Scientist: An aspartate on a helix of our target, a MIP18 family-like domain-containing protein, sits right against the antibody Fv.

The target sequence is MAKVTEEQVREALTDVIDPEIGLNVVDLGLVYRCEVDEEGVVEVDMTLTALGCPLGDQIVSQAKQAIERLDGVKEARVRLVWNPPWRPDMMSERARMLLGF

The starting Fv is VH: EVQLVESGGGLVKPGGSLRLSCAASGFTFSKYVMHWVRQTPEKRLEWVATITRISGITYFPDSVKGRFTISRDNAKNSLYLQMNSLRAEDTAVYYCARDEIEYYSSVFTVMGVWGQGTTVTVSS VL: DIVMTQTPLSLSVTPGQPASISCKSSQRPSHSLVRSLVNWYLQKPGQSPQLLIYYNSNRASGVPDRFSGSGSGTDFTLKISRVEAEDVGVYYCMQSLNFQITFGGGTKVEIK

Backbone model:
Amino acid sequence: MAKVTEEQVREALTDVIDPEIGLNVVDLGLVYRCEVDEEGVVEVDMTLTALGCPLGDQIVSQAKQAIERLDGVKEARVRLVWNPPWRPDMMSERARMLLGF
Amino acid sequence: EVQLVESGGGLVKPGGSLRLSCAASGFTFSKYVMHWVRQTPEKRLEWVATITRISGITYFPDSVKGRFTISRDNAKNSLYLQMNSLRAEDTAVYYCARDEIEYYSSVFTVMGVWGQGTTVTVSS
Amino acid sequence: DIVMTQTPLSLSVTPGQPASISCKSSQRPSHSLVRSLVNWYLQKPGQSPQLLIYYNSNRASGVPDRFSGSGSGTDFTLKISRVEAEDVGVYYCMQSLNFQITFGGGTKVEIK
């Protein structure tokens, strides 16, 4: 079976939108680690733009669902992490241009 | 040539259901966020649904949440709107629209391509 | 709920004269990283809406330079420097932030 790639996982995660900013979690630089093992288990460490965001569970749930819809994924394990703290310079160039930074 | 063609409109009684389709051609459908927007008889434009490209994450205004479902079939280049529990205020021309933000999803919506619309009339 | 209020409701313009349409948002964005972005659409008689201006001031492909957009905060403006017969129709502003896509009520532009 073809192994799902990190690139495919990141592409699926571009569908997951931070509800406070309205931009996807990849372009916001919220995805800190994305690894795919040989069995199709995907591990993602991600953060939020602000500590204590009440929608963190929604974002994590949407990320898990987005990854698990990909062919070749057995399970997605998505965790919120807080180190390093998120900074605006972690955003992609296009995200910074869109938001006016 | 980029085209969006809606179908499935018609007359339906209050409480009824209807399914709209939107056939896309001339572009890579799976790369684009898609929307449904309706235009009331009073000519107001109202957003009714959004669906993301690959993962099928959906968004709705409160006025239709729980009654409408949006879906897509990227293999068939098709977008759908399932409308249940229809009310008179749902009477409108329904447009599908392509977001112009290629390659990623956002709610910074730029609806650059619109279909011709399909008419839904909810009346006793 | 973000309401977009357009003024005027209608315009009757002599060809070659300028036109200006105002759109006001009921709310500013609450998040410090977010700014208001407004798009403008024209619906010509018998046609679907078409994009004119996106993100406050950028003209869509094929839109003549007599159309310009500006604004910030809660106040946004579409200007037509010289109205032509083909500009007749209903103009709508739209904002899409905070997972709420809302349109203004429309401004009908006619030639007098």

Numbering is sequential along each chain. H: and L: mark the binder's heavy and light chains, and unprefixed residues are the target's. How do the two meet?

Colleague: Every structure and every effect on binding here is predicted by computation, not measured. Your aspartate is Asp15, which CDR-H2 surrounds with hydrogen bonds and a salt bridge. CDR-H3 follows the loop through Gly22, Leu23 and Asn24 and reaches the helix carrying Arg94 and Leu98. The light chain covers mostly nonpolar residues, including Ile17, Ile21 and Phe101.

Scientist: What happens with H:I54L, H:Y59N and H:Y104F?

Colleague: That variant ranks far lower, so the start remains our baseline. Originally H:Ile54 lies against Glu11, H:Tyr59 against Ile17, and H:Tyr104 against Leu23 and Arg94. The variant cannot be placed reliably, so its contacts offer no explanation.

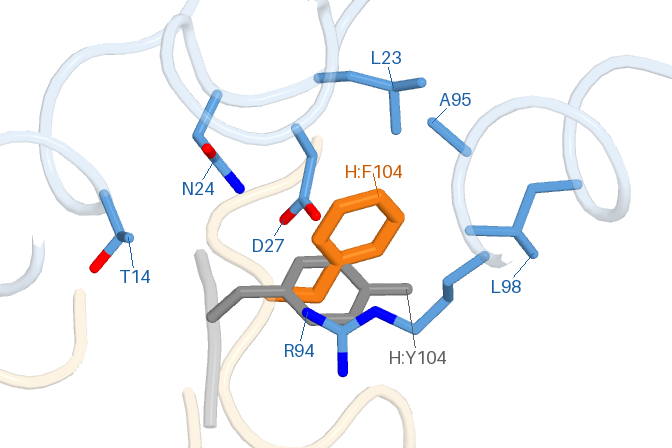
H:Y104F near Leu23, Arg94 and Leu98, with the old side chain gray, the new one orange and target residues blue. These views use one predicted model apiece and draw its polar contacts as dashes; the discussion ignores those that don't recur across predictions.

Scientist: And H:T52M with H:R53K?

Colleague: The pair comes out far ahead in the prediction and becomes the baseline. H:Met52 gives up threonine's hydrogen bond to Asp15 but touches both Asp15 and Ile17. H:Lys53 keeps the Asp15 salt bridge and the Thr14 hydrogen bond, losing a bond to the Glu11 backbone. Methionine's nonpolar reach may suit Ile17, though either replacement could be responsible.

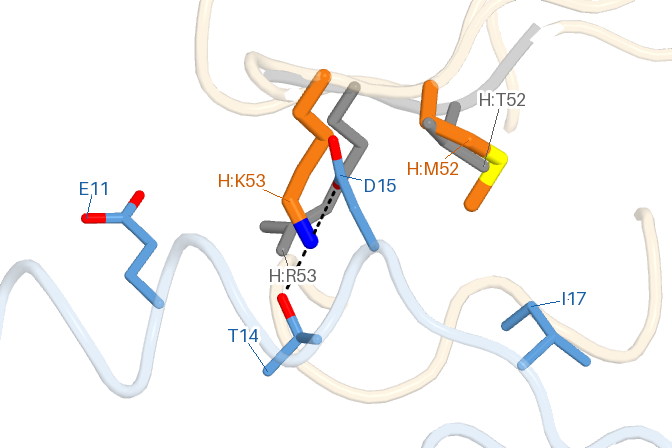
H:T52M and H:R53K beside Glu11, Thr14, Asp15 and Ile17.

Scientist: How about H:Y104D and H:F108L?

Colleague: They rank about level with the baseline, which stays. H:Tyr104 rests on Thr14, while the aspartate finds no lasting partner. H:Leu108 meets Gly22 where phenylalanine meets Leu23 and Leu98. Neither ring seems essential in this setting.

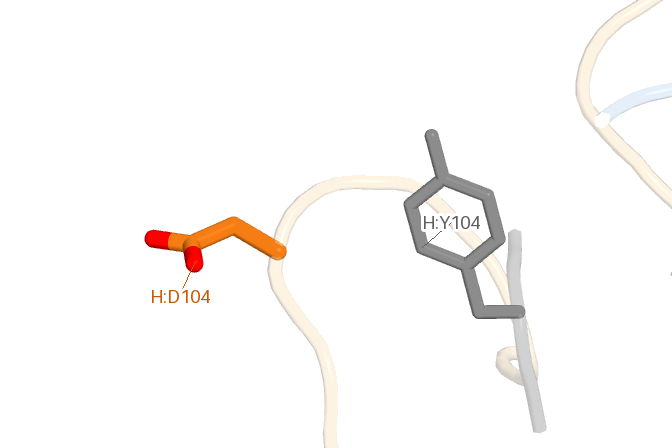
H:Y104D, with the old binder laid onto the new pose and no target residue near enough to draw.

Scientist: What do H:Y59W and H:F108D do?

Colleague: They put the design far behind in the prediction. H:Trp59 only grazes the target, as the tyrosine does. H:Asp108 gains a salt bridge to Arg94 but loses Leu23. A charge beside Leu98 may cost more than the bridge repays, although the bulky tryptophan could also matter.

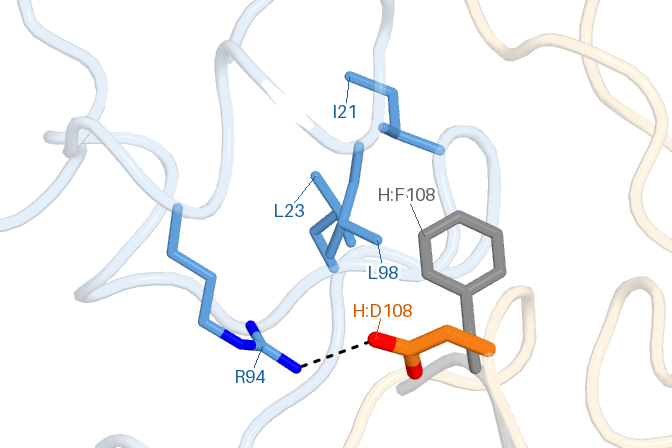
H:F108D among Ile21, Leu23, Arg94 and Leu98.

Scientist: Suppose we take H:M52T, H:V107T and L:R35K.

Colleague: The result ranks much lower. H:Thr52 and H:Thr107 hydrogen-bond to Asp15 and Gly22 respectively, but both positions lose Ile17. L:Lys35 also lacks arginine's bond to the Leu98 backbone. The new polar contacts apparently fail to cover those losses.

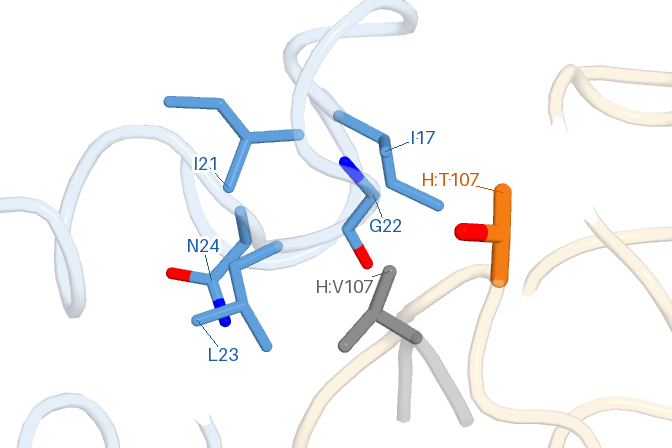
H:V107T near Ile17, Gly22 and Leu23.

Scientist: Where do H:S55T and H:V107L land?

Colleague: Far behind in the prediction. H:Thr55 keeps serine's contacts with Asp15 and Ala66, while a backbone bond moves from Gln65 to Arg69. H:Leu107 loses Leu23 and gains a backbone bond to Gly22. Both side chains grow, so crowding is possible, but the contacts don't explain so large a drop.

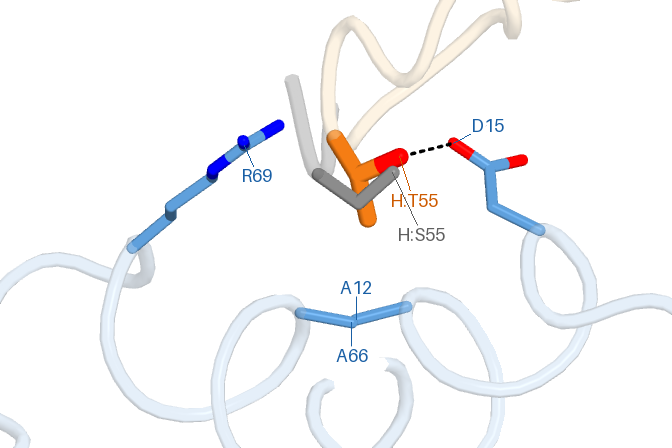
H:S55T among Ala12, Asp15, Ala66 and Arg69.

Scientist: And H:S55Y with H:I57S?

Colleague: This variant ranks far lower, with no dependable placement on the target. In the baseline, H:Ser55 hydrogen-bonds to Asp15, and H:Ile57 lies across Asp15, Val16 and Gln62. Tyrosine may not fit the serine's niche, and shrinking the isoleucine probably removes useful packing.

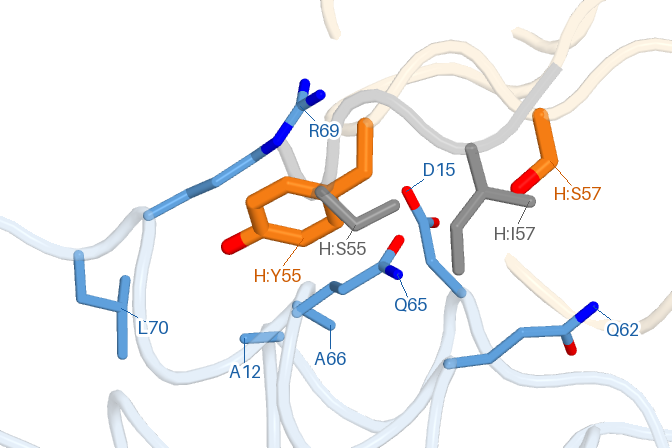
H:S55Y and H:I57S near Asp15, Gln62, Ala66 and Arg69.

Scientist: What about H:I101L and H:V107A?

Colleague: They rank higher, and both join the baseline. Neither H:Ile101 nor H:Leu101 holds a steady target contact. H:Ala107 gives up valine's contacts with Ile17 and Leu23 but bonds backbone to backbone with Gly22. Nearby, H:Ser105 gains a backbone bond to Asn24 and H:Ser106 settles on Leu23. Alanine may let the loops fit more closely, though H:Leu101 could help indirectly.

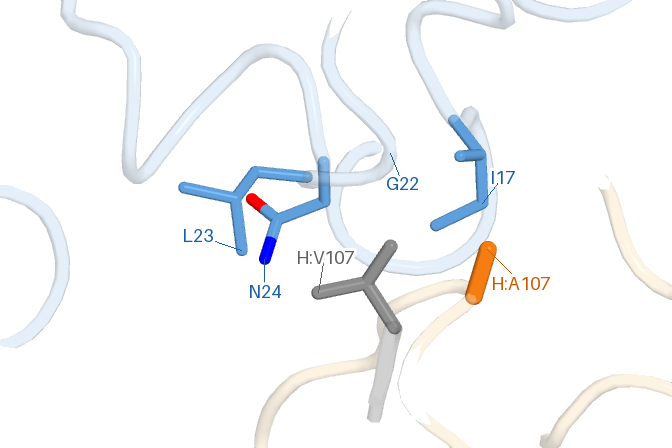
H:V107A beside Ile17, Gly22, Leu23 and Asn24.

Scientist: How do H:M52N and H:A107L fare?

Colleague: They come out far behind, and the predicted arrangement is too uncertain to read. The baseline has H:Met52 on Asp15 and Ile17, and H:Ala107 against Gly22. A shorter polar group at the former and extra bulk at the latter could each disturb that fit.

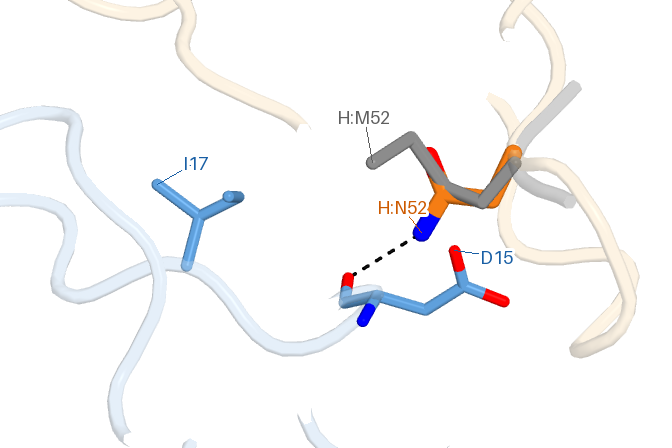
H:M52N beside Asp15 and Ile17.

Scientist: Take H:M52T, H:A107I and L:R35K together.

Colleague: That combination ranks much lower. H:Thr52 trades Ile17 for a hydrogen bond to Asp15. H:Ile107 keeps the Gly22 backbone bond, but H:Ser105 loses its bond to Asn24. L:Lys35 only skims the target, as arginine does in this baseline. The Gly22 bond alone is evidently not enough.

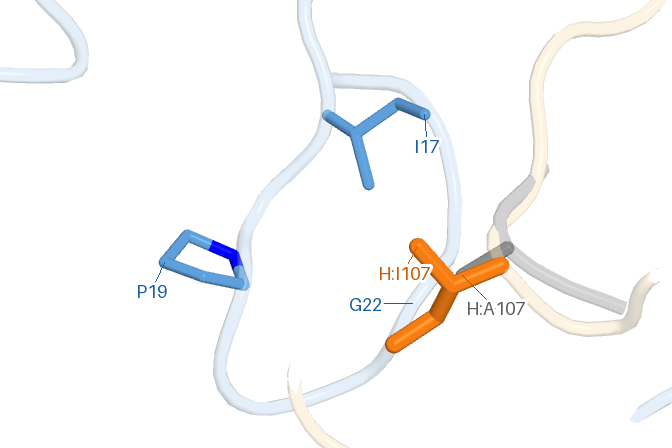
H:A107I near Ile17, Pro19 and Gly22.

Scientist: What comes of H:I54G, H:Y104P and L:N98G?

Colleague: The variant comes out ahead in the prediction, and all three carry forward. H:Gly54 sheds contacts with Glu11 and Ala12 but retains the backbone bond to Asp15. H:Pro104 keeps Arg94 and adds Asp27, while L:Gly98, like the asparagine, just brushes Pro19. Elsewhere, L:Leu33 gains Trp86 and Phe101. Proline may steady its loop and glycine may ease a turn, but their shares can't be separated.

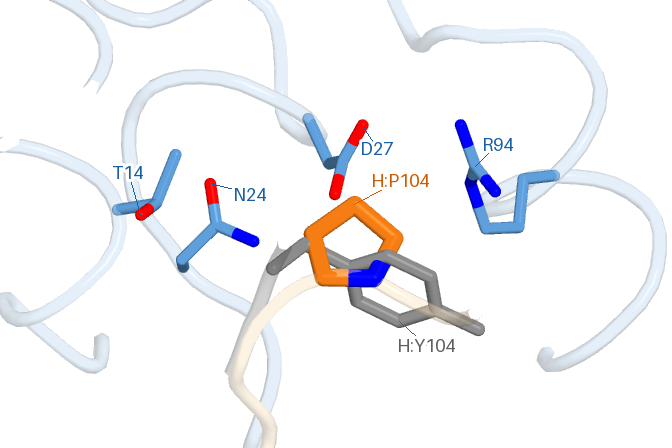
H:Y104P among Thr14, Asn24, Asp27 and Arg94.

Scientist: And H:M52S, L:L33F and L:V34Y?

Colleague: They rank far lower and yield no trustworthy pose. Serine is probably too short to span Asp15 and Ile17 as H:Met52 does. L:Leu33 already meets Trp86 and Phe101, and L:Val34 meets Ile21, so aromatic rings might overfill those spots.

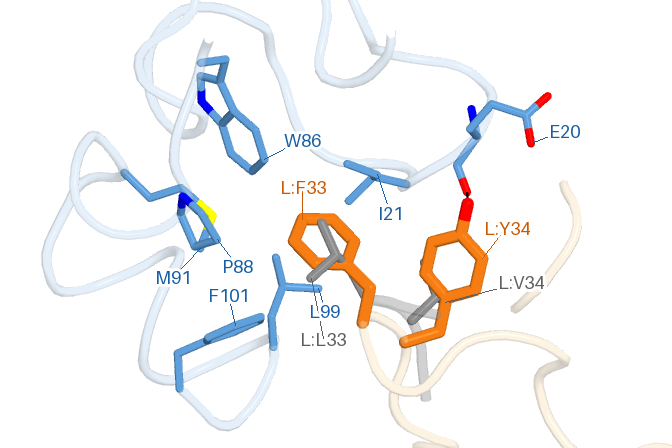
L:L33F and L:V34Y near Ile21, Trp86, Leu99 and Phe101.

Scientist: How does H:S55F with L:L37D compare?

Colleague: It falls far behind in the prediction. H:Phe55 touches Ala12, Asp15, Ala66 and Leu70, but serine's hydrogen bonds to Asp15 and Gln65 are gone. L:Asp37 loses leucine's faint contact with Leu98. Wider nonpolar contact seems a poor exchange for satisfying the target's carboxylate.

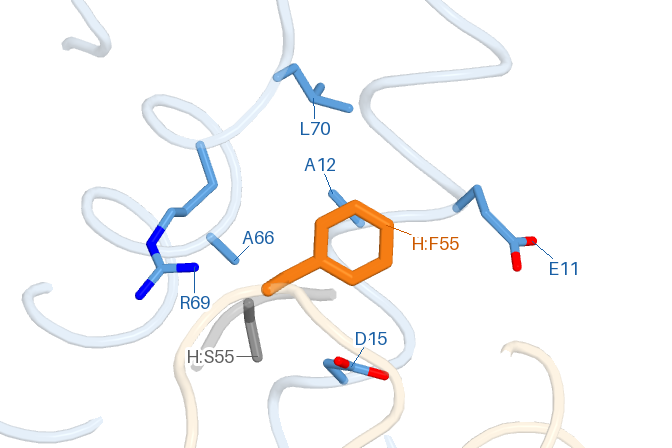
H:S55F among Ala12, Asp15, Ala66 and Leu70.

Scientist: What about H:S55D, H:I57V and L:F99I?

Colleague: Those rank far lower too. H:Asp55 forms a salt bridge with Arg69 and leaves Asp15, plausibly because like charges repel. The shorter H:Val57 loses Gln62, and L:Ile99 contacts Pro19 where phenylalanine covers Ile17. Any of these could contribute.

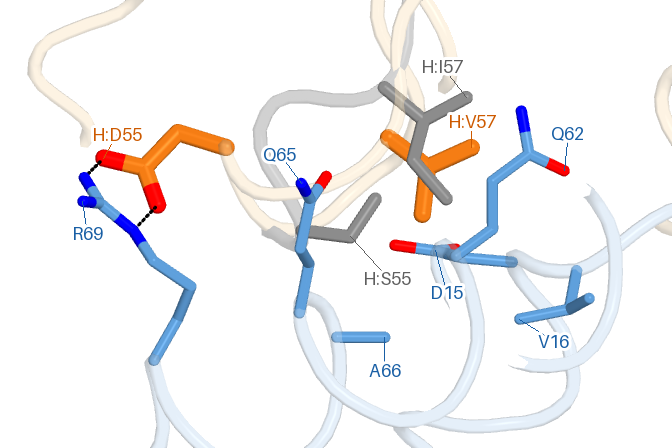
H:S55D and H:I57V near Asp15, Gln62 and Arg69.

Scientist: And H:Y59M with H:Y103I?

Colleague: The pair comes out behind in the prediction. H:Met59 loses tyrosine's light touch on Ile17 and Gln62, while H:Ile103 keeps Arg94 and adds Asp27. These contacts don't readily account for the decline.

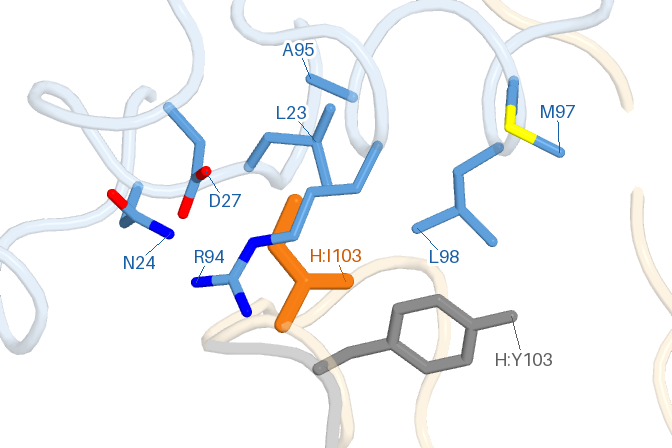
H:Y103I near Asp27, Arg94 and Leu98.

Scientist: What is the effect of H:S105L and L:R35W?

Colleague: The design ranks lower. The backbone bond from H:Ser105 to Asn24 gives way to leucine against Leu23, and the bond from L:Arg35 to the Leu98 backbone gives way to tryptophan against Leu99. Nonpolar contact may not make up for one or both bonds.

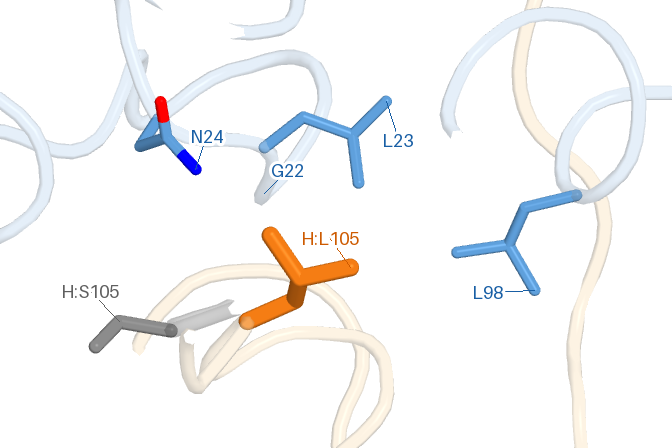
H:S105L near Gly22, Leu23, Asn24 and Leu98, with the old binder laid onto the new pose.

Scientist: What if H:M52T and H:K53R restore the starting residues?

Colleague: That comes out far behind in the prediction. H:Thr52 touches Asp15 but misses Ile17. H:Arg53 keeps the salt bridge and the Thr14 bond, yet loses lysine's backbone bond and packing with Asp15. This supports the methionine and lysine as a pair, without separating them.

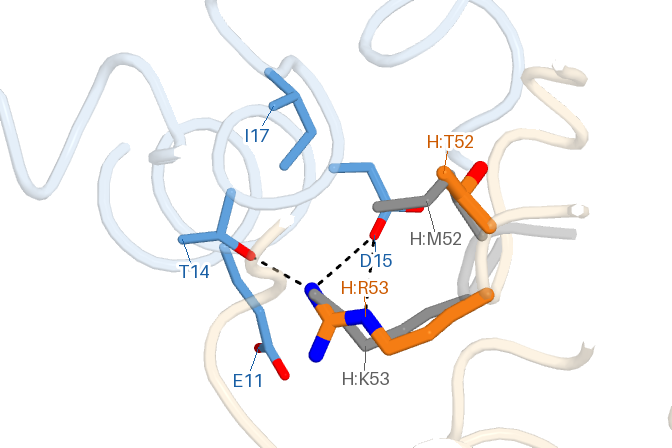
H:M52T and H:K53R beside Glu11, Thr14, Asp15 and Ile17.

Scientist: How about H:P104F and L:R35I?

Colleague: The ranking is essentially unchanged, so the baseline stands. H:Phe104 adds Leu23, Ala95 and Leu98 to proline's contacts with Asp27 and Arg94, while L:Ile35 loses the bond to the Leu98 backbone. A gain and a loss may cancel, or neither may matter much.

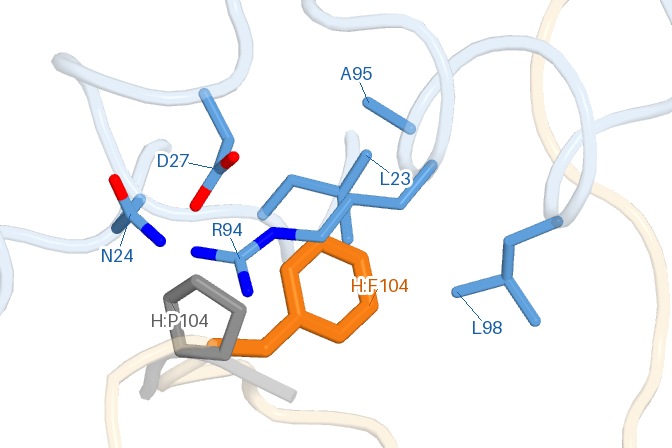
H:P104F among Leu23, Asp27, Arg94, Ala95 and Leu98.

Scientist: Which design ranks highest overall?

Colleague: The one carrying H:T52M, H:R53K, H:I54G, H:I101L, H:Y104P, H:V107A and L:N98G. It ranks far higher than the start, and its interface is predicted with confidence.

Its sequence is VH: EVQLVESGGGLVKPGGSLRLSCAASGFTFSKYVMHWVRQTPEKRLEWVATIMKGSGITYFPDSVKGRFTISRDNAKNSLYLQMNSLRAEDTAVYYCARDELEYPSSAFTVMGVWGQGTTVTVSS VL: DIVMTQTPLSLSVTPGQPASISCKSSQRPSHSLVRSLVNWYLQKPGQSPQLLIYYNSNRASGVPDRFSGSGSGTDFTLKISRVEAEDVGVYYCMQSLGFQITFGGGTKVEIK

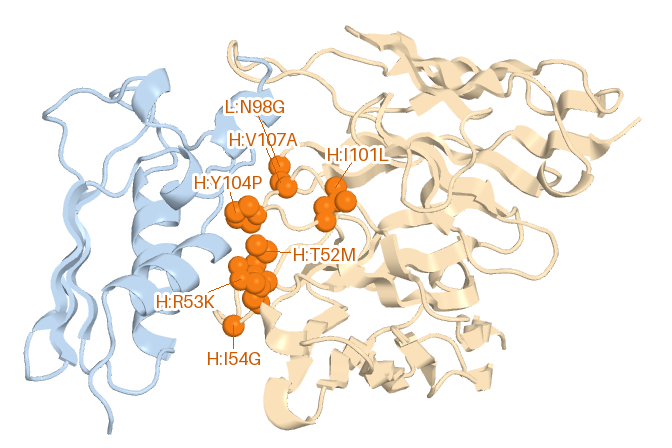
The whole final complex, with the target pale blue, the binder pale orange and side chains that differ from the start as orange spheres.

Scientist: So what does this target want from a binder?

Colleague: The predictions favor enclosing Asp15 in hydrogen bonds while covering neighboring Ile17 with nonpolar side chains. H:Lys53 supplies the positive charge, H:Gly54 a backbone bond and H:Ser55 a small hydroxyl, with H:Ile57 alongside. H:Met52 and L:Phe99 cover Ile17.

Along Gly22 to Asn24, they favor small residues that bond through the backbone, as H:Ser105 and H:Ala107 do. Hydrophobic side chains suit the surface beyond, with H:Phe108 on Ile21, Leu23 and Leu99, and L:Leu33 on Trp86 and Phe101. The position of H:Pro104 appears more forgiving.

The changes to avoid are shorter polar substitutes for H:Met52, bulk or negative charge in place of H:Ser55, larger residues in place of H:Ala107, and probably an acid in place of H:Phe108. These are inferences, since every replacement comes with others. A new salt bridge or broader packing is no assurance of better predicted binding, especially when the fit around Asp15 and Ile17 suffers.